# A minibinder against Paraburkholderia phymatum FliT

A lone tryptophan marked one end of a mostly helical site on the flagellar protein FliT from Paraburkholderia phymatum, where hydrophobic side chains lay among arginines and histidines. The binder was a 94-residue helical miniprotein. Every structure and binding outcome described here was computed, and none was measured.

Target sequence: MANDALTRAYGLTKELESVALQGDWTRAASLVEACSPLFRQLAPEQSAEALDMIREIHRINASVMQRAHASRDELAARQNEAISKIEAARQYQITGIMSARSR

Starting binder: MSEFEEFLEEFRELLRQAREARERAKGLNPEFAEQFRKFDAAFLFQYAFAFAKQRGDRDAELEMLEELIEFLKESGVDVDEYKEEIEELLEEVE

This is the structural model for those sequences.
Amino acid sequence: MANDALTRAYGLTKELESVALQGDWTRAASLVEACSPLFRQLAPEQSAEALDMIREIHRINASVMQRAHASRDELAARQNEAISKIEAARQYQITGIMSARSR
Amino acid sequence: MSEFEEFLEEFRELLRQAREARERAKGLNPEFAEQFRKFDAAFLFQYAFAFAKQRGDRDAELEMLEELIEFLKESGVDVDEYKEEIEELLEEVE
Repeated sequence: MANDALTRAYGLTKELESVALQGDWTRAASLVEACSPLFRQLAPEQSAEALDMIREIHRINASVMQRAHASRDELAARQNEAISKIEAARQYQITGIMSARSR
Repeated sequence: MSEFEEFLEEFRELLRQAREARERAKGLNPEFAEQFRKFDAAFLFQYAFAFAKQRGDRDAELEMLEELIEFLKESGVDVDEYKEEIEELLEEVE
């Protein structure tokens, strides 16, 4: 039934929002895939209440996608920082060899 | 602007953001990059299904599908991984 399918899609979308906050993008993808068949069940005509719920689902999804992009940016930045720190540590280690931790 | 034109522009904005995010994270560890690629694909297909099914604007549906396929090809993804989703969207257009 269309109302039942939309209600389930909304529940999965709320879970998706929570999972995105946790940064589990593999599970987030699974939740999005679970929502897809529910939207395929929807009838062409929807009540005003149902249309409001569909708009809220889309608003949440857009926000989740923006969060995924920000998380990706953060991971890339951390990766680049780690590389830079390794390079800096090599130079520091070369310079300060006599002050090695095992001294 | 019609409701479907607004939806199509919103979809294009999501594609643009996804392309930019992928480029900004160029060089990310492949395992993480694949996680985000899979999420992006799953989300974009769900978004396309949601509006195509609801509204039935065939021109907008076809444009979304064509742009989505191009996004997948740009990502270096084997489009056959999404063959079922593509075929289902084509059925919605027809």

The binder met the site mainly through helix 1, the following loop and helix 2. A script chose the mutations, and each mutant was built on and compared with the template, the best design up to that point.

## G27A

The binder was altered by G27A, and its predicted grip on the target loosened sharply. Binder G27, in the loop after helix 1, had made a backbone hydrogen bond to target Q79. The mutant could not be placed reliably on FliT. Glycine permits backbone angles that other residues resist, so even a methyl group may have distorted this turn.

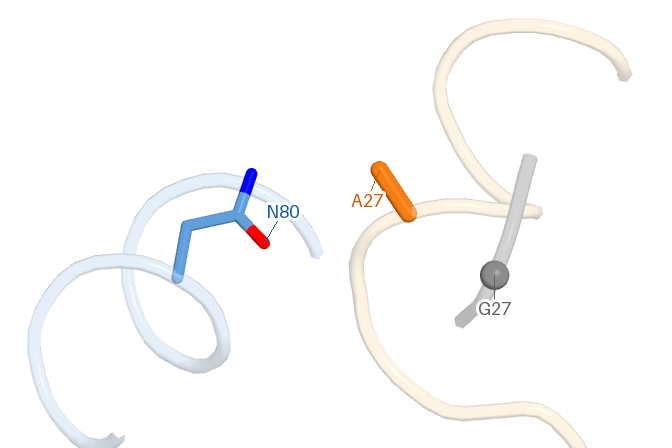
G27A laid onto the template's pose near target N80, with the old side chain gray, the new one orange and target residues blue. Throughout, dashed lines are the polar contacts of just the one model drawn; the discussion ignores those that don't recur across predictions.

## Q35R

Q35R was followed by a severe impairment of predicted binding. Binder Q35, on helix 2, had only grazed target T26, and with arginine no dependable complex emerged. So faint a contact hardly accounted for the loss, and the long, charged replacement was the likelier problem.

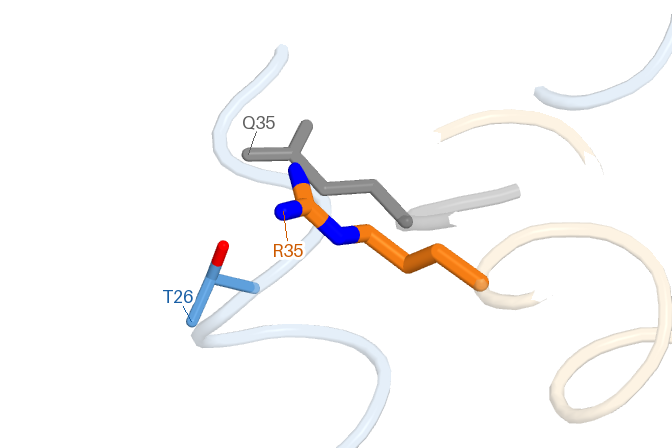
Q35R beside target T26.

## D40M

For D40M, the computed verdict was a heavy loss. Binder D40, on helix 2, had formed a salt bridge with target R72, whereas the mutant's placement was uncertain. Methionine could neither pair with a charge nor form strong hydrogen bonds, which perhaps made it a poor neighbor for this polar patch.

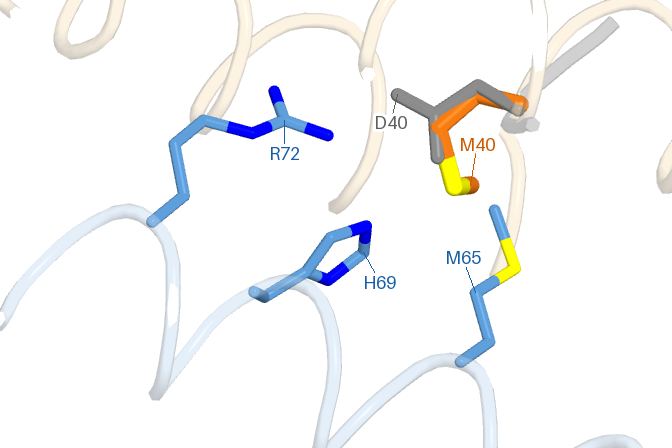
D40M laid onto the template's pose, with target M65, H69 and R72.

## Q35P+Q46N+Y47K

The predicted binding outcome for Q35P+Q46N+Y47K, relative to the template, was a gain. All three mutations lay on helix 2. Binder P35 rested against target W25, a familiar pairing of proline with an aromatic ring. Binder Q46 had touched target V32 and F39; the shorter asparagine contacted target V32 and S36 and hydrogen-bonded to the serine. Binder K47 hydrogen-bonded to target H58, where tyrosine had simply leaned on it.

Elsewhere, binder L28 reached target Q79, while binder A50 and Q54 lost touch with target F39 and I54, respectively. No single mutation could be credited, and all three were carried into the new template.

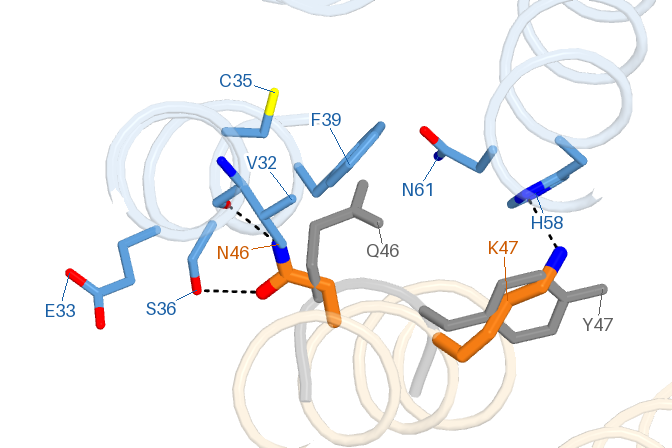
Q46N and Y47K among target V32, S36, F39 and H58.

## G27L

Against the template, G27L was predicted to give a much poorer binder. No trustworthy arrangement replaced the one in which the glycine backbone bonded to target Q79. With both a small and a large side chain faring badly, the loop seemed to need glycine itself.

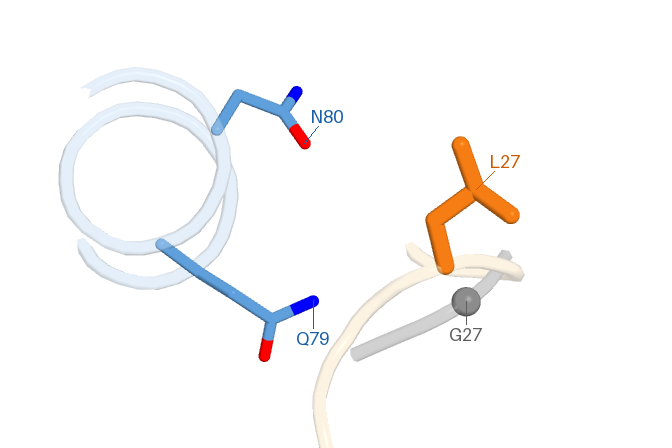
G27L near target Q79 and N80.

## L44K

Mutant L44K behaved as a badly compromised binder in the predictions, with no well-defined complex. Binder L44, on helix 2, had touched target M65 in the starting design but had no consistent partner in this template. Lost contacts therefore did not explain the result. Lysine may have disturbed the binder's own hydrophobic packing.

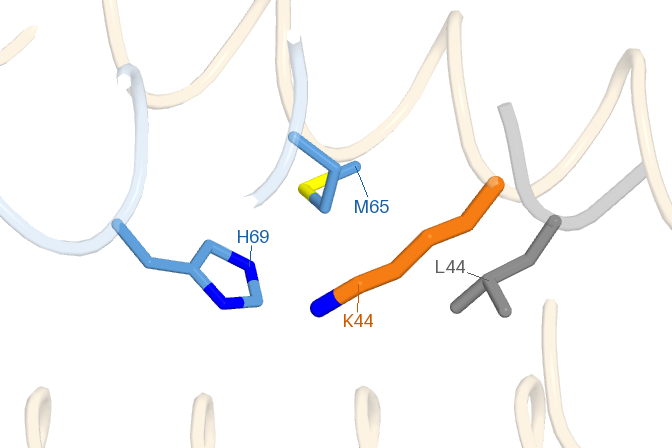
L44K with target M65 and H69.

## L14F+R24G+F49V

With L14F+R24G+F49V, the modelled grip became far looser. On helix 1, binder F14 met target A62, where leucine had brushed target M65. Binder R24 had formed a salt bridge with target D73, but glycine only skimmed target A76. On helix 2, binder V49 kept the phenylalanine's contact with target R40. Binder A50 regained target F39, and binder N46 stopped nestling against target S36.

Losing a salt bridge while putting glycine into a helix was a plausible cause, though the mutations were not tested separately.

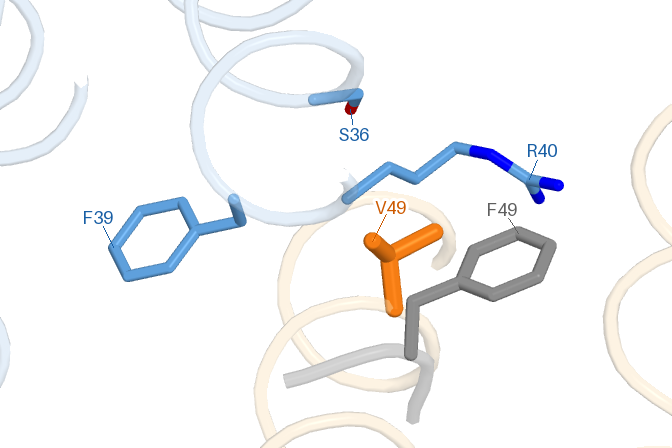
F49V with target S36, F39 and R40.

## N29S

The change N29S had no net effect on predicted binding. In the binder's loop, serine kept the backbone hydrogen bond that asparagine had made to target Q79. Binder L28 added a contact with target R72, and binder D40 a hydrogen bond to target H69. Because the bond at position 29 used the main chain, either small polar residue could apparently supply it. The template kept asparagine.

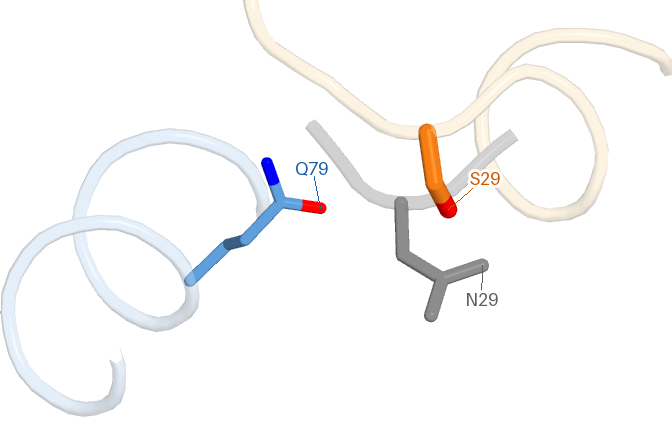
N29S beside target Q79.

## F36Y

The computed verdict on F36Y was a gain. Binder F36, on helix 2, had sat among target W25, A68, S71, R72 and L75. Tyrosine retained these neighbors except L75 and added a hydrogen bond to target S71. Its ring still suited the nonpolar surroundings, and its hydroxyl probably satisfied the serine at their edge.

The contacts of binder L28 with target R72 and binder D40 with target H69 appeared again, but they had also accompanied the neutral N29S, so the new bond was the better explanation. F36Y joined the template.

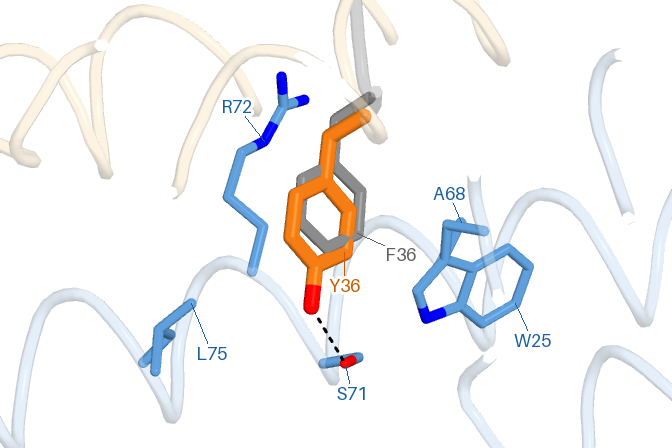
F36Y among target W25, A68, S71, R72 and L75.

## Y36Q

Relative to the template, the predicted outcome for Y36Q was a large loss. The tyrosine had lain between target W25 and R72 and bonded to S71; the glutamine mutant found no convincing fit. Glutamine could also form hydrogen bonds, yet even phenylalanine had supported a complex. The aromatic ring thus appeared to be the main requirement, and the hydroxyl a refinement.

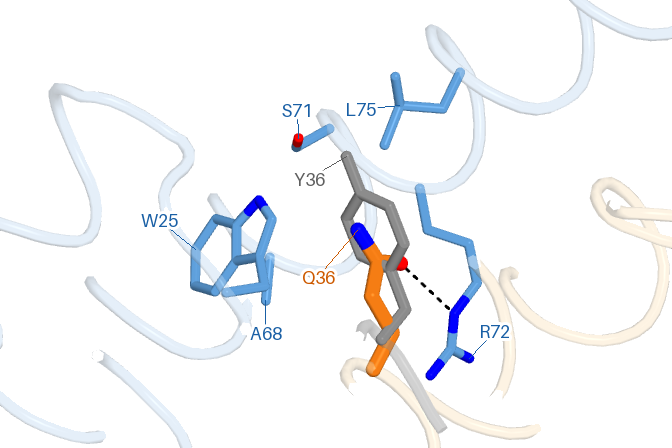
Y36Q with target W25, A68, S71, R72 and L75.

## F43I

F43I was predicted to leave the binder better than the template. Binder F43, on helix 2, had contacted target N61 and M65. Isoleucine kept both and also reached target V32, suggesting that a compact, branched side chain fitted here better than a flat ring.

The surrounding contacts shifted too. Binder L14 gained target A62, binder F39 traded target M65 for L16, and binder A42 lost target A29. Binder D40 settled against target M65 and gave up its salt bridge with target R72, so that bridge was evidently dispensable in this setting. F43I was carried forward.

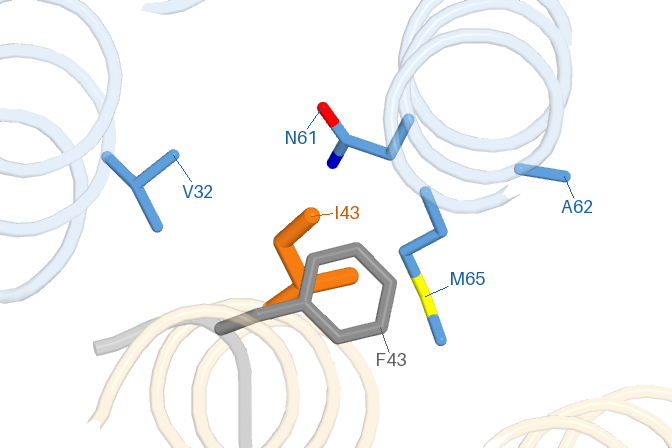
F43I among target V32, N61, A62 and M65.

## R37L+A42G+K83R

Mutant R37L+A42G+K83R behaved in the predictions much like the template. On helix 2, binder L37 came marginally within reach of target R72, where arginine had no stable partner, and binder G42 all but lost the alanine's contact with target V32. Binder position 83, on helix 4, stayed out of the interface. Binder F32 picked up target L75, and binder F39 recovered target M65. Small gains and losses may have cancelled, and none of the mutations was kept.

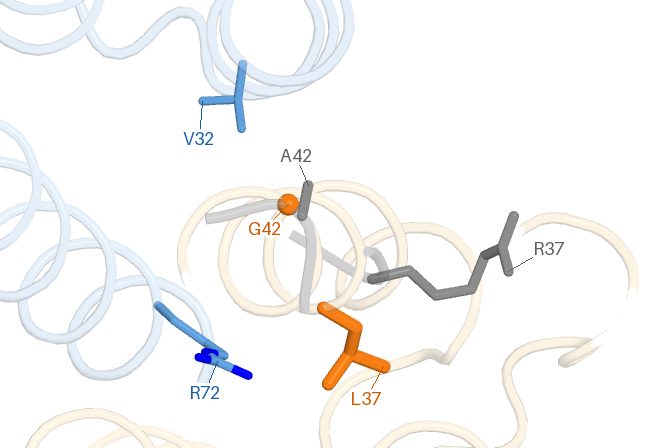
A42G and R37L with target V32 and R72.

## A42L

Altering the binder by A42L left its predicted grip about as it was. Leucine retained the alanine's contact with target V32 and extended to target E33. Together with the preceding glycine mutant, this suggested that binder position 42 tolerated a range of sizes without rewarding bulk. Alanine stayed.

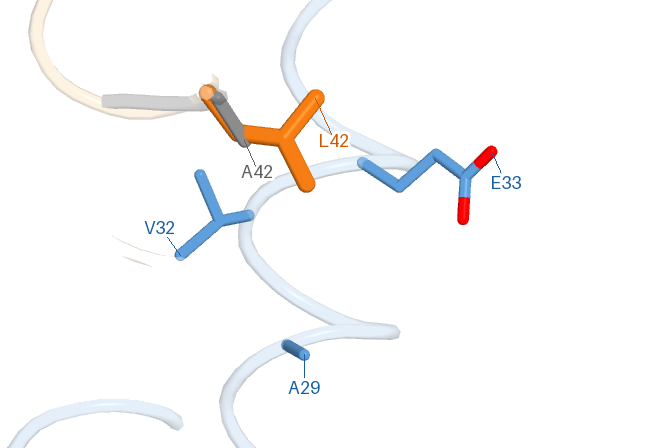
A42L with target A29, V32 and E33.

## L28K

What followed from L28K was a drastic impairment of predicted binding. Binder L28, in the loop, had lain against target R72, L75 and Q79, and the lysine mutant had no credible docking position. The mutation replaced a branched hydrophobic group with a positive charge near target R72, so both poorer packing and repulsion may have contributed.

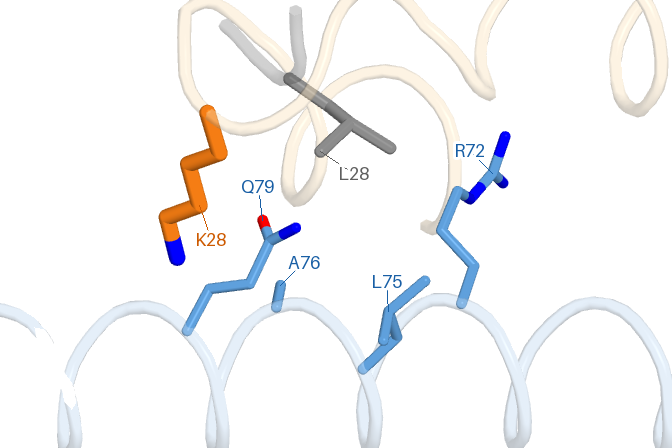
L28K among target R72, L75, A76 and Q79.

## A25N+A33S+F49Q

The computed verdict on A25N+A33S+F49Q was a loss. On helix 1, binder N25 kept the alanine's contact with target R72, added A76 and hydrogen-bonded to D73. Binder position 33, on helix 2, had no lasting target contact either way. Binder F49 had covered target F39 and R40; glutamine kept target F39 but left R40 for S36, bonding to its side chain and backbone.

Binder E88 also stopped lying against target R40, although binder R24, F39 and N46 gained contacts with target D73, M65 and V32, respectively. The added hydrogen bonds may not have repaid the lost packing around target R40, but blame could not be assigned to one mutation.

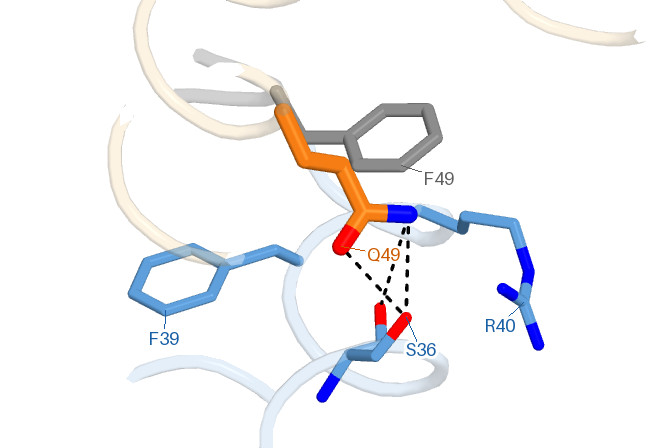
F49Q with target S36, F39 and R40.

## E3V+A21E+K47Q

Compared with the template, E3V+A21E+K47Q was predicted to be a wash. On helix 1, binder V3 touched target L51 in place of the glutamate's salt bridge with target R55. Binder E6 took over that bridge, and binder F7 met target L51 and I54. Binder E21 kept the alanine's contact with target H69 and paired with R72, but also approached the like charge of target D73.

On helix 2, binder Q47 stayed against target H58, as lysine had, and hydrogen-bonded to it. These exchanges plausibly offset one another, and the template was unchanged.

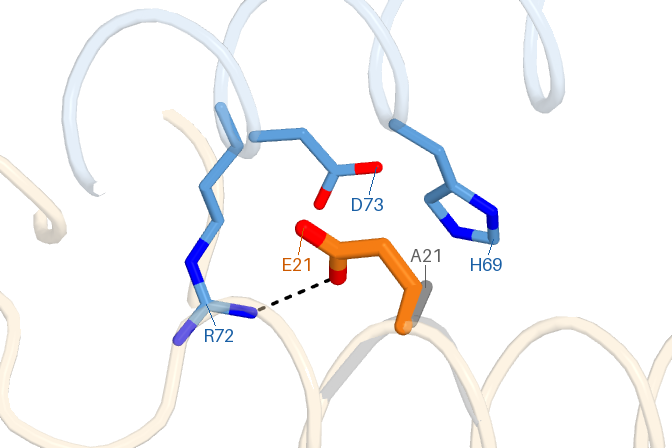
A21E among target H69, R72 and D73.

## P35R

Against the template, P35R was predicted to produce a far poorer binder. Binder P35 had rested on target W25, and the mutant could not be positioned with any certainty. Arginine had now done badly in place of both glutamine and proline. This pointed to its length or charge, and did not establish that proline was essential.

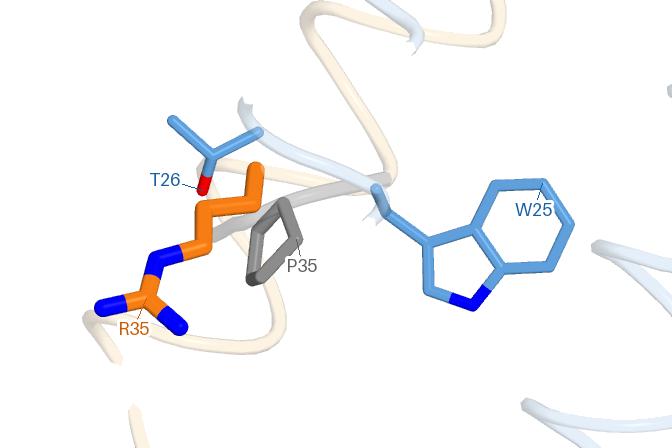
P35R beside target W25 and T26.

## The final design

The best design carried Q35P+F36Y+F43I+Q46N+Y47K, all on helix 2. Its interface was modelled with confidence, and its predicted binding was far better than that of the starting binder.

Final binder: MSEFEEFLEEFRELLRQAREARERAKGLNPEFAEPYRKFDAAILFNKAFAFAKQRGDRDAELEMLEELIEFLKESGVDVDEYKEEIEELLEEVE

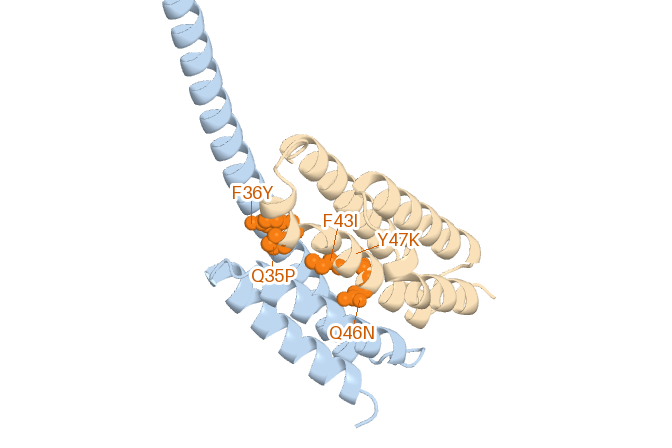
The final complex, with the target pale blue, the binder pale orange and the side chains that differ from the start shown as orange spheres.

## What the predictions favored on FliT

The predictions favored a largely hydrophobic helix 2 face, anchored near target W25. Binder position 36 needed an aromatic ring, preferably tyrosine for its bond to target S71. Binder F39, never mutated, filled the neighboring patch around target L16, W25, V32 and V64. At binder position 43, isoleucine outdid phenylalanine against target V32, N61 and M65. Binder P35, N46 and K47 were favored as a group, facing target W25, F39 and H58, respectively.

In the binder's loop, the predictions favored glycine at 27 and leucine at 28, while asparagine or serine served at 29. Binder D40 offered a polar partner to target H69. Binder R24 paired with target D73, and binder F49 covered target F39 and R40, though both were changed only alongside other mutations.

The binder substitutions predicted to be most harmful on their own were alanine or leucine at 27, lysine at 28 or 44, arginine at 35, glutamine at 36 and methionine at 40. Extra bulk at 42 brought no predicted benefit, and added hydrogen bonds did not guarantee one.